The target is an archaeal JAB domain-containing protein: MWKIEKKLFLEILNTTKQLYPKEFLCFLGGNKQKQEITEFVFIPNKSNENSVYFQEQDIPFDENIIGTIHSHPSYSNLYPSKADKKIFQKYFINIIISFPFGENDYKAYNQKSEEINIQFI

The starting binder is a nanobody, numbered sequentially along its chain: EVQLVESGGGLVQPGGSLRLSCAASDYTFGFAVMGWYRQAPGKGREFVAAIRLSGSTDYADSVKGRFTISRDNSKNTVYLQMNSLRAEDTAVYYCAAKNSYSGPYKYWGQGTQVTVSS

The two are predicted to dock like this:
């Protein structure tokens, strides 16, 4: 079961609220073998009203990237799009958060876009 | 391409105040940490202050109680309020940012001159 510190998760929720209605995307750093999410990693990106663009070569290799987290601005929209599912295939743990960005307004997915549980520590 | 742009430097008398700003252009989201370093002539670059995305702050001992760092994540902007300025605060002040809490600073501004002189 993937683990994340509650403090780290709350920081992301607060950041996403400050950016609303803009979509938020960052990467998750951690340890795959221990299934621990220990950092969020921000990659410079270009954005427009419909998408966020970044180059995969800009992802720091030394940050131990294991996952993604991104927001949906629509109320209770916790389900991946086709584009989301394509991204999820590249990472072990993928989290969607949605408006209103409360502590329960999330779902986690594996590489196959299957819902999984996460543990807050 | 992310660019950090400092502003607000200048000449000020001892005991005076300045407010530095640093904005990230062409970037839709803030960094995990933003901060300030400074470099006086003939010296190495030294840490001044840093602020995490959460709002948690850290300061060099030489500026505690006189300088206040803050950030506006919606504008990708960090501020340094400098009060009770002294001659030893004279330096070029650099904005810096990094992708993660534990990683190195990867983004640096061009610097803004602060001169404290009678």
């Amino acid at each position: 079961m993937w683990k994340i510190e509650k403090k780290l998760f709350l920081e992301i929720l607060n950041t996403t609220k400050q950016l609303y209605p803009k979509e938020f995307l960052c990467f998750l750093g951690g340890n795959k073998q221990k299934q621990e999410i220990t950092e969020f990693v921000f990659i410079p990106n270009k954005s427009n009203e419909n998408s966020v663009y970044f180059q995969e070569q800009d992802i720091p290799f030394d940050e131990n990237i294991i996952g993604t987290i991104h927001s949906h601005p629509s109320y209770s929209n916790l389900y991946p799009s086709k584009a989301d599912k394509k991204i999820f295939q590249k990472y072990f743990i993928n989290i969607i958060i949605s408006f209103p960005f409360g502590e329960n307004d999330y779902k986690a997915y594996n590489q196959k876009s299957e819902e999984i549980n996460i543990q807050f520590i | 391409e992310v660019q950090l742009v400092e502003s607000g430097g200048g000449l000020v008398q001892p005991g005076g105040s300045l407010r530095l700003s640093c904005a990230a252009s062409d970037y839709t989201f803030g960094f995990a940490v933003m901060g300030w370093y400074r470099q006086a002539p003939g010296k190495g670059r030294e840490f001044v202050a840093a602020i995490r995305l959460s709002g948690s702050t850290d300061y060099a001992d030489s500026v505690k109680g006189r300088f206040t760092i803050s950030r506006d994540n919606s504008k990708n902007t960090v501020y340094l309020q400098m009060n009770s300025l002294r001659a030893e605060d004279t330096a070029v002040y650099y904005c810096a940012a990094k992708n993660s809490y534990s990683g190195p600073y990867k983004y640096w501004g061009q610097g803004t001159q602060v001169t404290v002189s009678s």

The site spans a target helix bearing E11, T15, Q18 and L19, a strand running from E39 to V41, and a loop holding F42 and P44. It mixes hydrophobic side chains, acidic groups and backbone available for hydrogen bonding. All structures and outcomes here come from a model and, though plausible, have not been tested experimentally.

Round 1 makes Y27V, S54A and N99D in the binder. Y27 in CDR1 rests on target P44, S54 in CDR2 touches E11, and N99 in CDR3 packs against F42 and hydrogen bonds to its backbone. Predicted binding is sharply reduced. No reliable pose emerges, so the cause is uncertain, though added negative charge may suit this acidic site poorly.

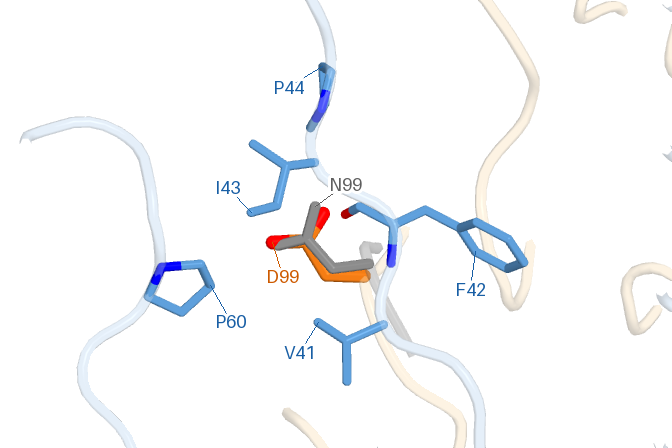
N99D near target V41, F42 and P44, with the old side chain gray, the new one orange and target residues blue. Here and below, any dashes link polar atoms that lie close in one sampled model; the text counts only contacts that most of the models share.

Round 2 returns to the starting design with T28S, F29L and Y101L. T28 only grazes the target, whereas F29 packs against its T15, L19, F24 and F42, and Y101 touches F40 and hydrogen bonds to E11. Predicted affinity falls steeply, and the placement is uncertain. Leucine may be too small to replace these rings, and it lacks tyrosine's hydroxyl.

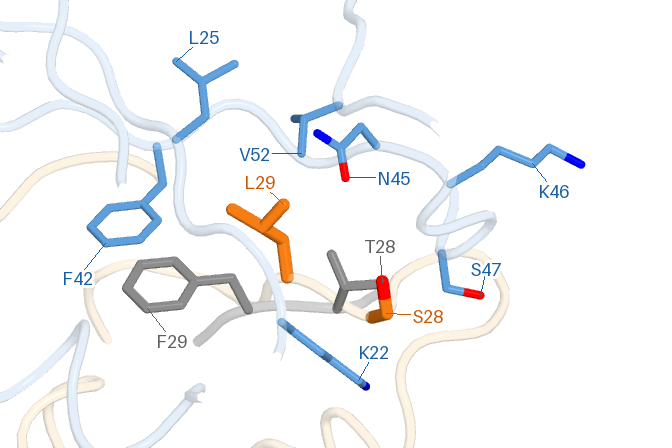
F29L and T28S near target F42, N45 and S47.

Round 3 combines Y27L, F29D and Y107F. Both tyrosines lean on target P44, and F29 fills the hydrophobic patch beside F42. Predicted binding is greatly reduced, with no dependable pose. Burying aspartate among nonpolar groups is costly, making F29D a plausible cause.

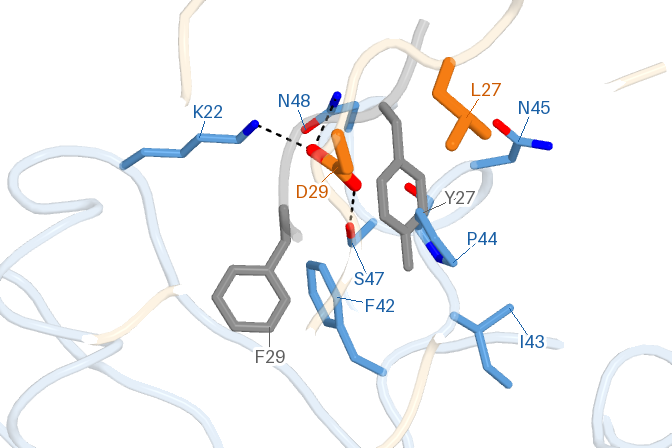
F29D and Y27L near target F42, I43 and P44.

In round 4 the mutations are D26Q, F31R and S100N. D26 has no lasting contact, F31 brushes target F42, and S100 touches V41 while hydrogen bonding to E39 and E63. Predicted affinity drops far below that of the start. The model cannot place this variant confidently; perhaps asparagine misses the bonds that serine's short hydroxyl makes.

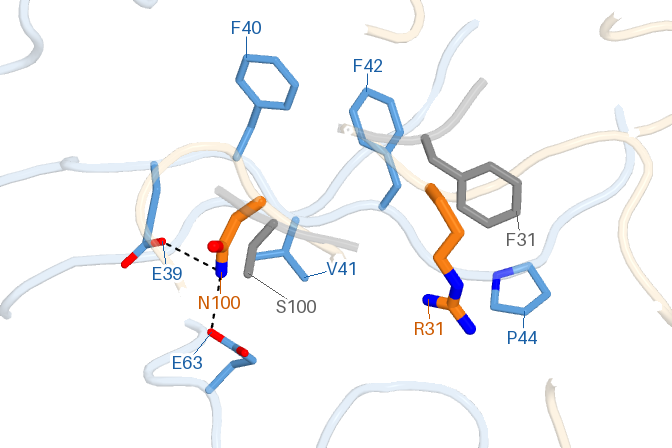
S100N and F31R near target E39, V41, F42 and E63.

Round 5 brings Y27I, F29V and Y101A, replacing rings that meet target P44, the F42 patch and F40, respectively. A large fall in predicted affinity follows, without a settled pose. Smaller side chains would probably leave gaps across the interface.

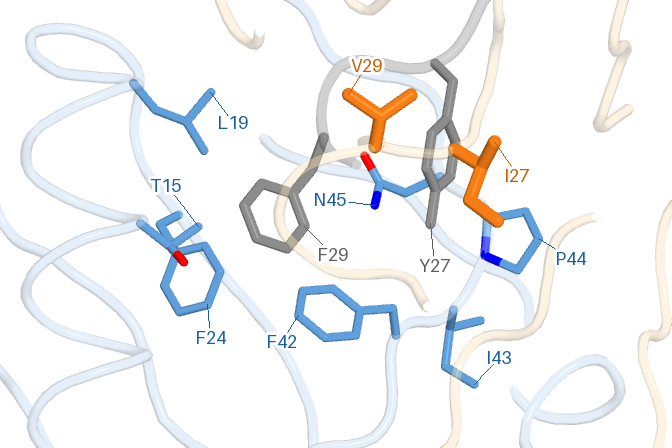
F29V and Y27I near target L19, F42 and P44, with the variant laid onto the earlier design's pose.

Round 6 tests D26I, L53T and S54H. D26 makes no steady contact, L53 lies against target T15, F40 and F42, and S54 meets E11. Predicted binding is much reduced and the pose is unresolved. Threonine may offer too little hydrophobic surface, or histidine too much bulk.

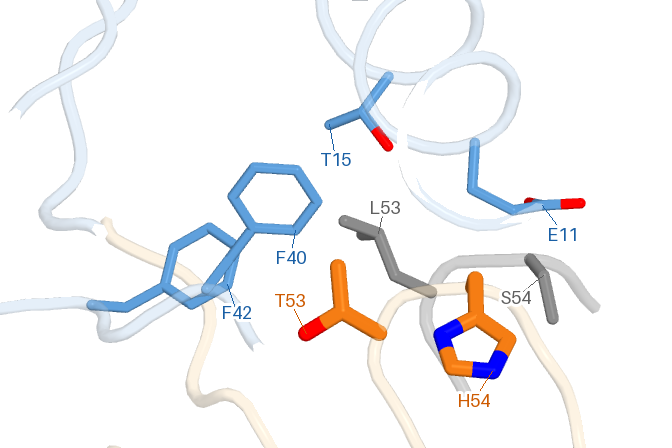
L53T and S54H near target E11, T15, F40 and F42.

Round 7 applies L53V, S100G and S102T. L53 packs around target F42, and both serines hydrogen bond to E39. Again, predicted affinity falls a long way. No trustworthy pose shows why, but valine shortens a hydrophobic contact and glycine removes a hydroxyl that the acid could use.

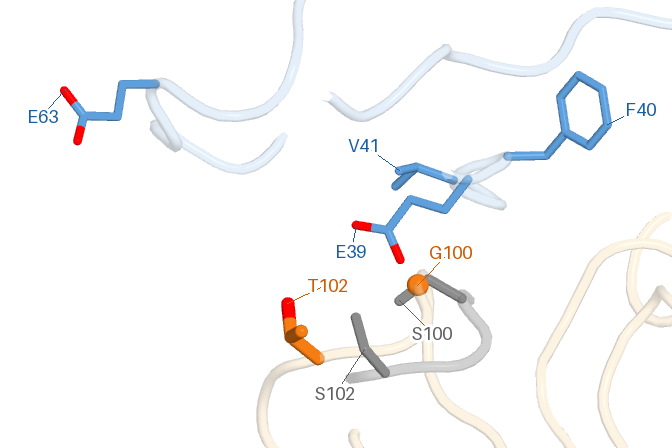
S100G and S102T near target E39, V41 and E63.

Round 8 introduces T28Q, N99L and S100F. T28 is peripheral, while N99 bonds to the backbone of target F42, and S100 to E39 and E63. Predicted binding is reduced, though less severely than in earlier rounds. The placement remains doubtful, and two nonpolar replacements may leave these polar groups without partners.

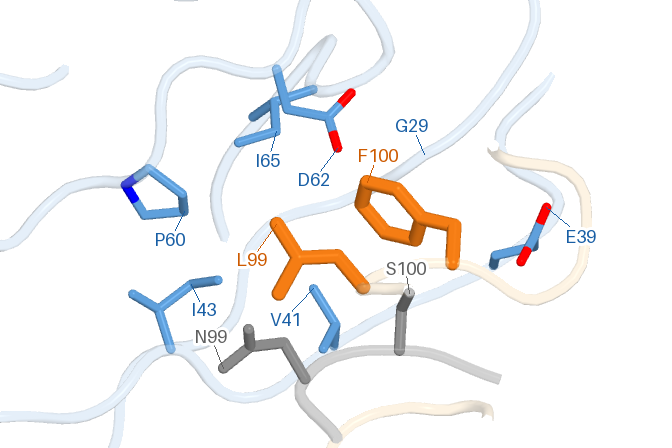
S100F and N99L near target E39, V41 and D62.

Round 9 alters CDR3 with N99I, S102R and G103T. N99 bonds to target F42, S102 bonds to E39, and G103 skims E63. Predicted affinity falls markedly, with no convincing pose. Although arginine could pair with an acid, three bulkier residues may distort the loop.

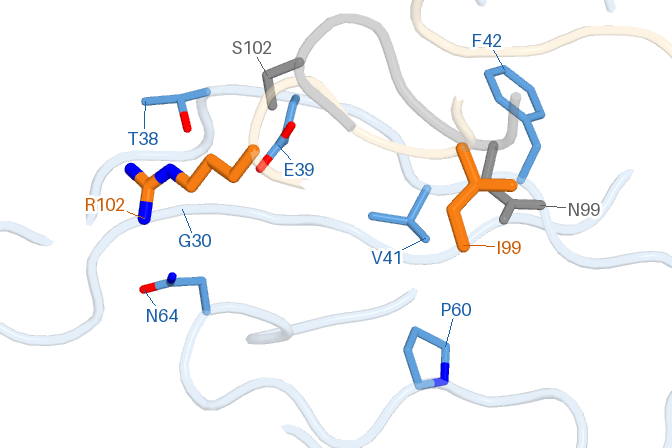
N99I and S102R near target E39, V41 and F42.

Round 10 makes L53I, N99K and S102G. L53 touches target T15, F40 and F42, N99 bonds to the F42 backbone, and S102 bonds to E39. Predicted binding is improved, and this becomes the best design so far.

The pose shifts. I53 packs only on target F42, K99 keeps the backbone-to-backbone bond with it, and G102 just grazes the target. Binder R52 gains a salt bridge to E11, and S54 reaches T15. F29 trades target L19 for P44, which binder V2 and Y27 release. The mutated residues themselves lose contacts, so the benefit may come from this reseating, perhaps eased by glycine's flexibility. No single mutation can take the credit.

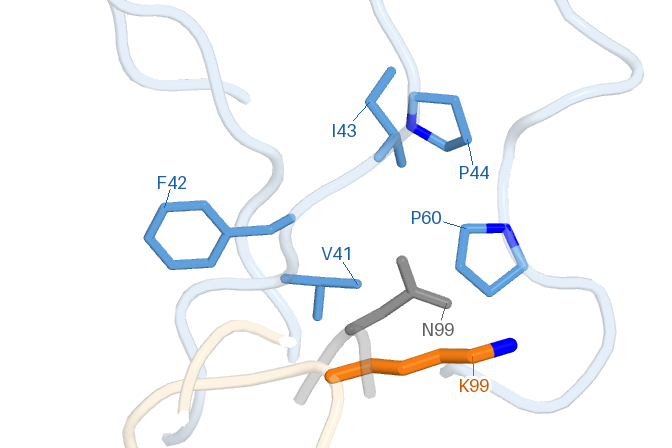
N99K near target V41, F42 and P44.

Round 11 adds I53F, K99N and G103Y to that design. I53 and K99 both contact target F42, and G103 lightly touches E39. Predicted affinity falls heavily, and no clear pose is found. Tyrosine may crowd a loop that needs glycine, although any of the three could contribute.

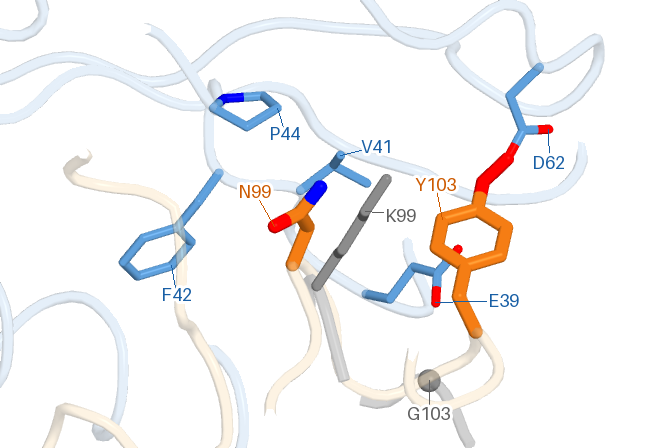
K99N and G103Y near target E39, V41 and F42.

Round 12 tries A32V, Y101F and G103N. A32 sits against target F42 and G103 beside E39. Y101 now packs on E11, I12, T15, F40 and F42, with hydrogen bonds to T15 and, backbone to backbone, F40. Predicted binding is strongly reduced, leaving the pose in doubt. Losing the hydroxyl or enlarging two tiny residues could each upset a close fit.

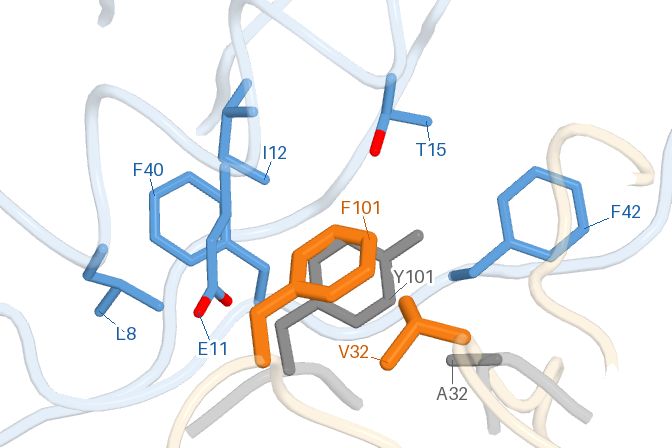
Y101F and A32V near target I12, T15, F40 and F42.

Round 13 consists of R52K, I53L and G103S. R52 forms the salt bridge to target E11, I53 touches F42, and G103 grazes E39. Predicted affinity is far lower, with no secure placement. The contacts do not explain such a loss from conservative changes, though glycine 103 is once more replaced.

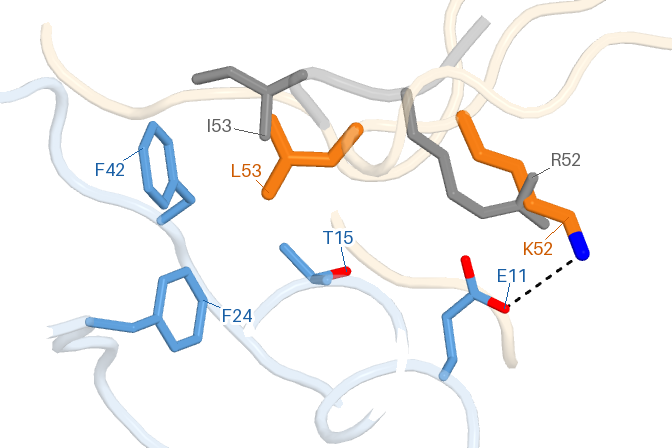
R52K and I53L near target E11, T15 and F42.

Round 14 makes K99L, S100Y and K106H. K99 pairs with the backbone of target F42, S100 bonds to E39 and touches V41, and K106 forms a salt bridge with E63. Predicted binding is substantially reduced and the pose is indeterminate. Tyrosine may not fit serine's space, and mostly neutral histidine would weaken the charge pair.

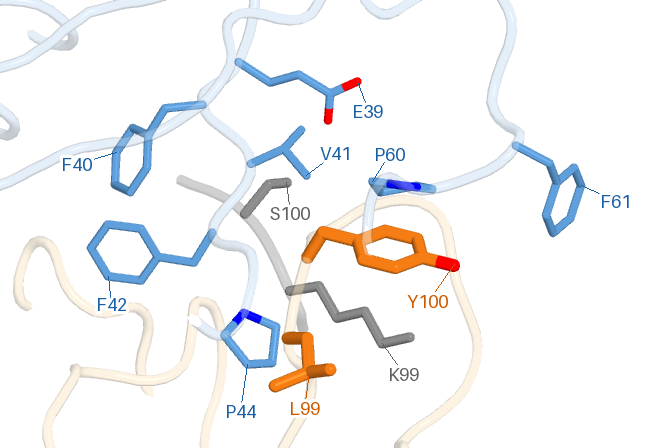
S100Y and K99L near target E39, V41 and F42.

Round 15 combines R52Y, I53F and K99N. R52 is paired with target E11, I53 packs on F42, and K99 bonds to the F42 backbone. Predicted affinity rises, making this the best design so far.

Y52 packs on target E11 without the salt bridge, F53 spans T15, L19 and F42, and N99 retains the backbone bond. Binder S54 gains hydrogen bonds to E11 and Q18 and packs on N14, while Y101 loses packing on T15 and F40. The ring at 53 plausibly covers the hydrophobic patch more fully. I53F and K99N also appeared in round 11, so their fate depends on their company: G103Y may have hurt, R52Y may help, or both.

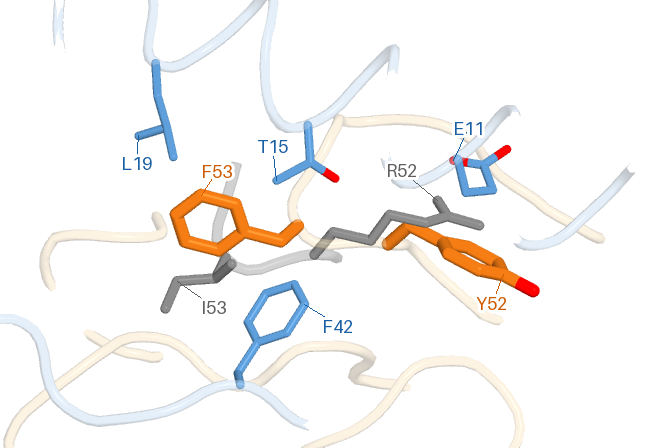
I53F and R52Y near target E11, T15, L19 and F42.

Round 16 builds on this with F29W, S54G and G102Y. F29 packs on target F42, I43 and P44, S54 bonds to E11 and Q18, and G102 barely reaches L8, T38 and E39. Predicted affinity falls sharply, with no credible pose. The larger rings may clash, and glycine removes the hydroxyl facing E11.

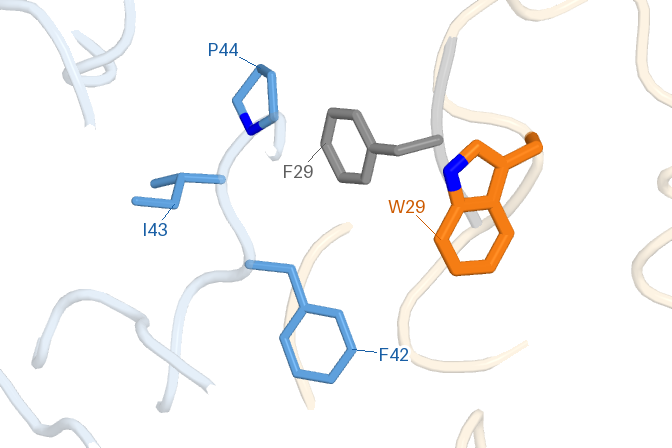
F29W near target F42, I43 and P44, with the variant laid onto the earlier design's pose.

The best design overall comes from round 15 and differs from the start by R52Y, L53F and S102G. Its predicted binding is greatly improved, although the modelled interface is only moderately certain.

Its sequence is: EVQLVESGGGLVQPGGSLRLSCAASDYTFGFAVMGWYRQAPGKGREFVAAIYFSGSTDYADSVKGRFTISRDNSKNTVYLQMNSLRAEDTAVYYCAAKNSYGGPYKYWGQGTQVTVSS

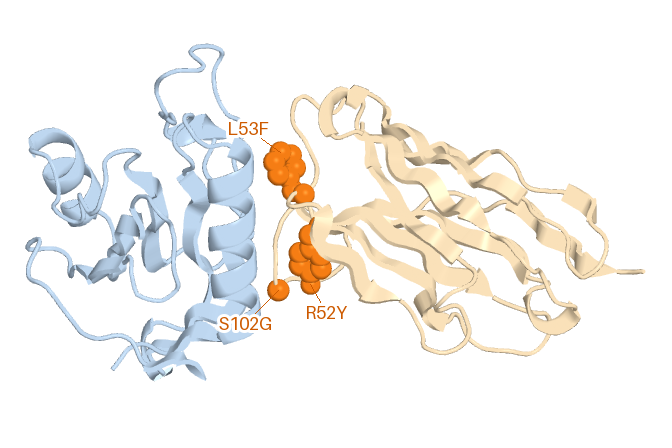
The whole final complex, with the target pale blue, the binder pale orange and side chains that differ from the start as orange spheres.

The predictions favor a binder that surrounds target F42 with nonpolar side chains: phenylalanines at 29 and 53, a small alanine at 32 and tyrosine at 101. They favor CDR3 backbone pairing, from binder 99 to target F42 and from 101 to F40, with asparagine or lysine at 99. The target's acids suit small hydroxyl groups, with binder S54 and S56 bonding to E11 and S100 to E39. Binder Y52 also packs on E11, and D58 forms a salt bridge with target K7. Glycines at 102 and 103 may let CDR3 settle into place.

The predictions disfavor replacing binder F29, S54, S100, Y101 or G103, and putting aspartate, leucine or isoleucine at 99. Each of these changes came with others, so they are cautions rather than isolated effects.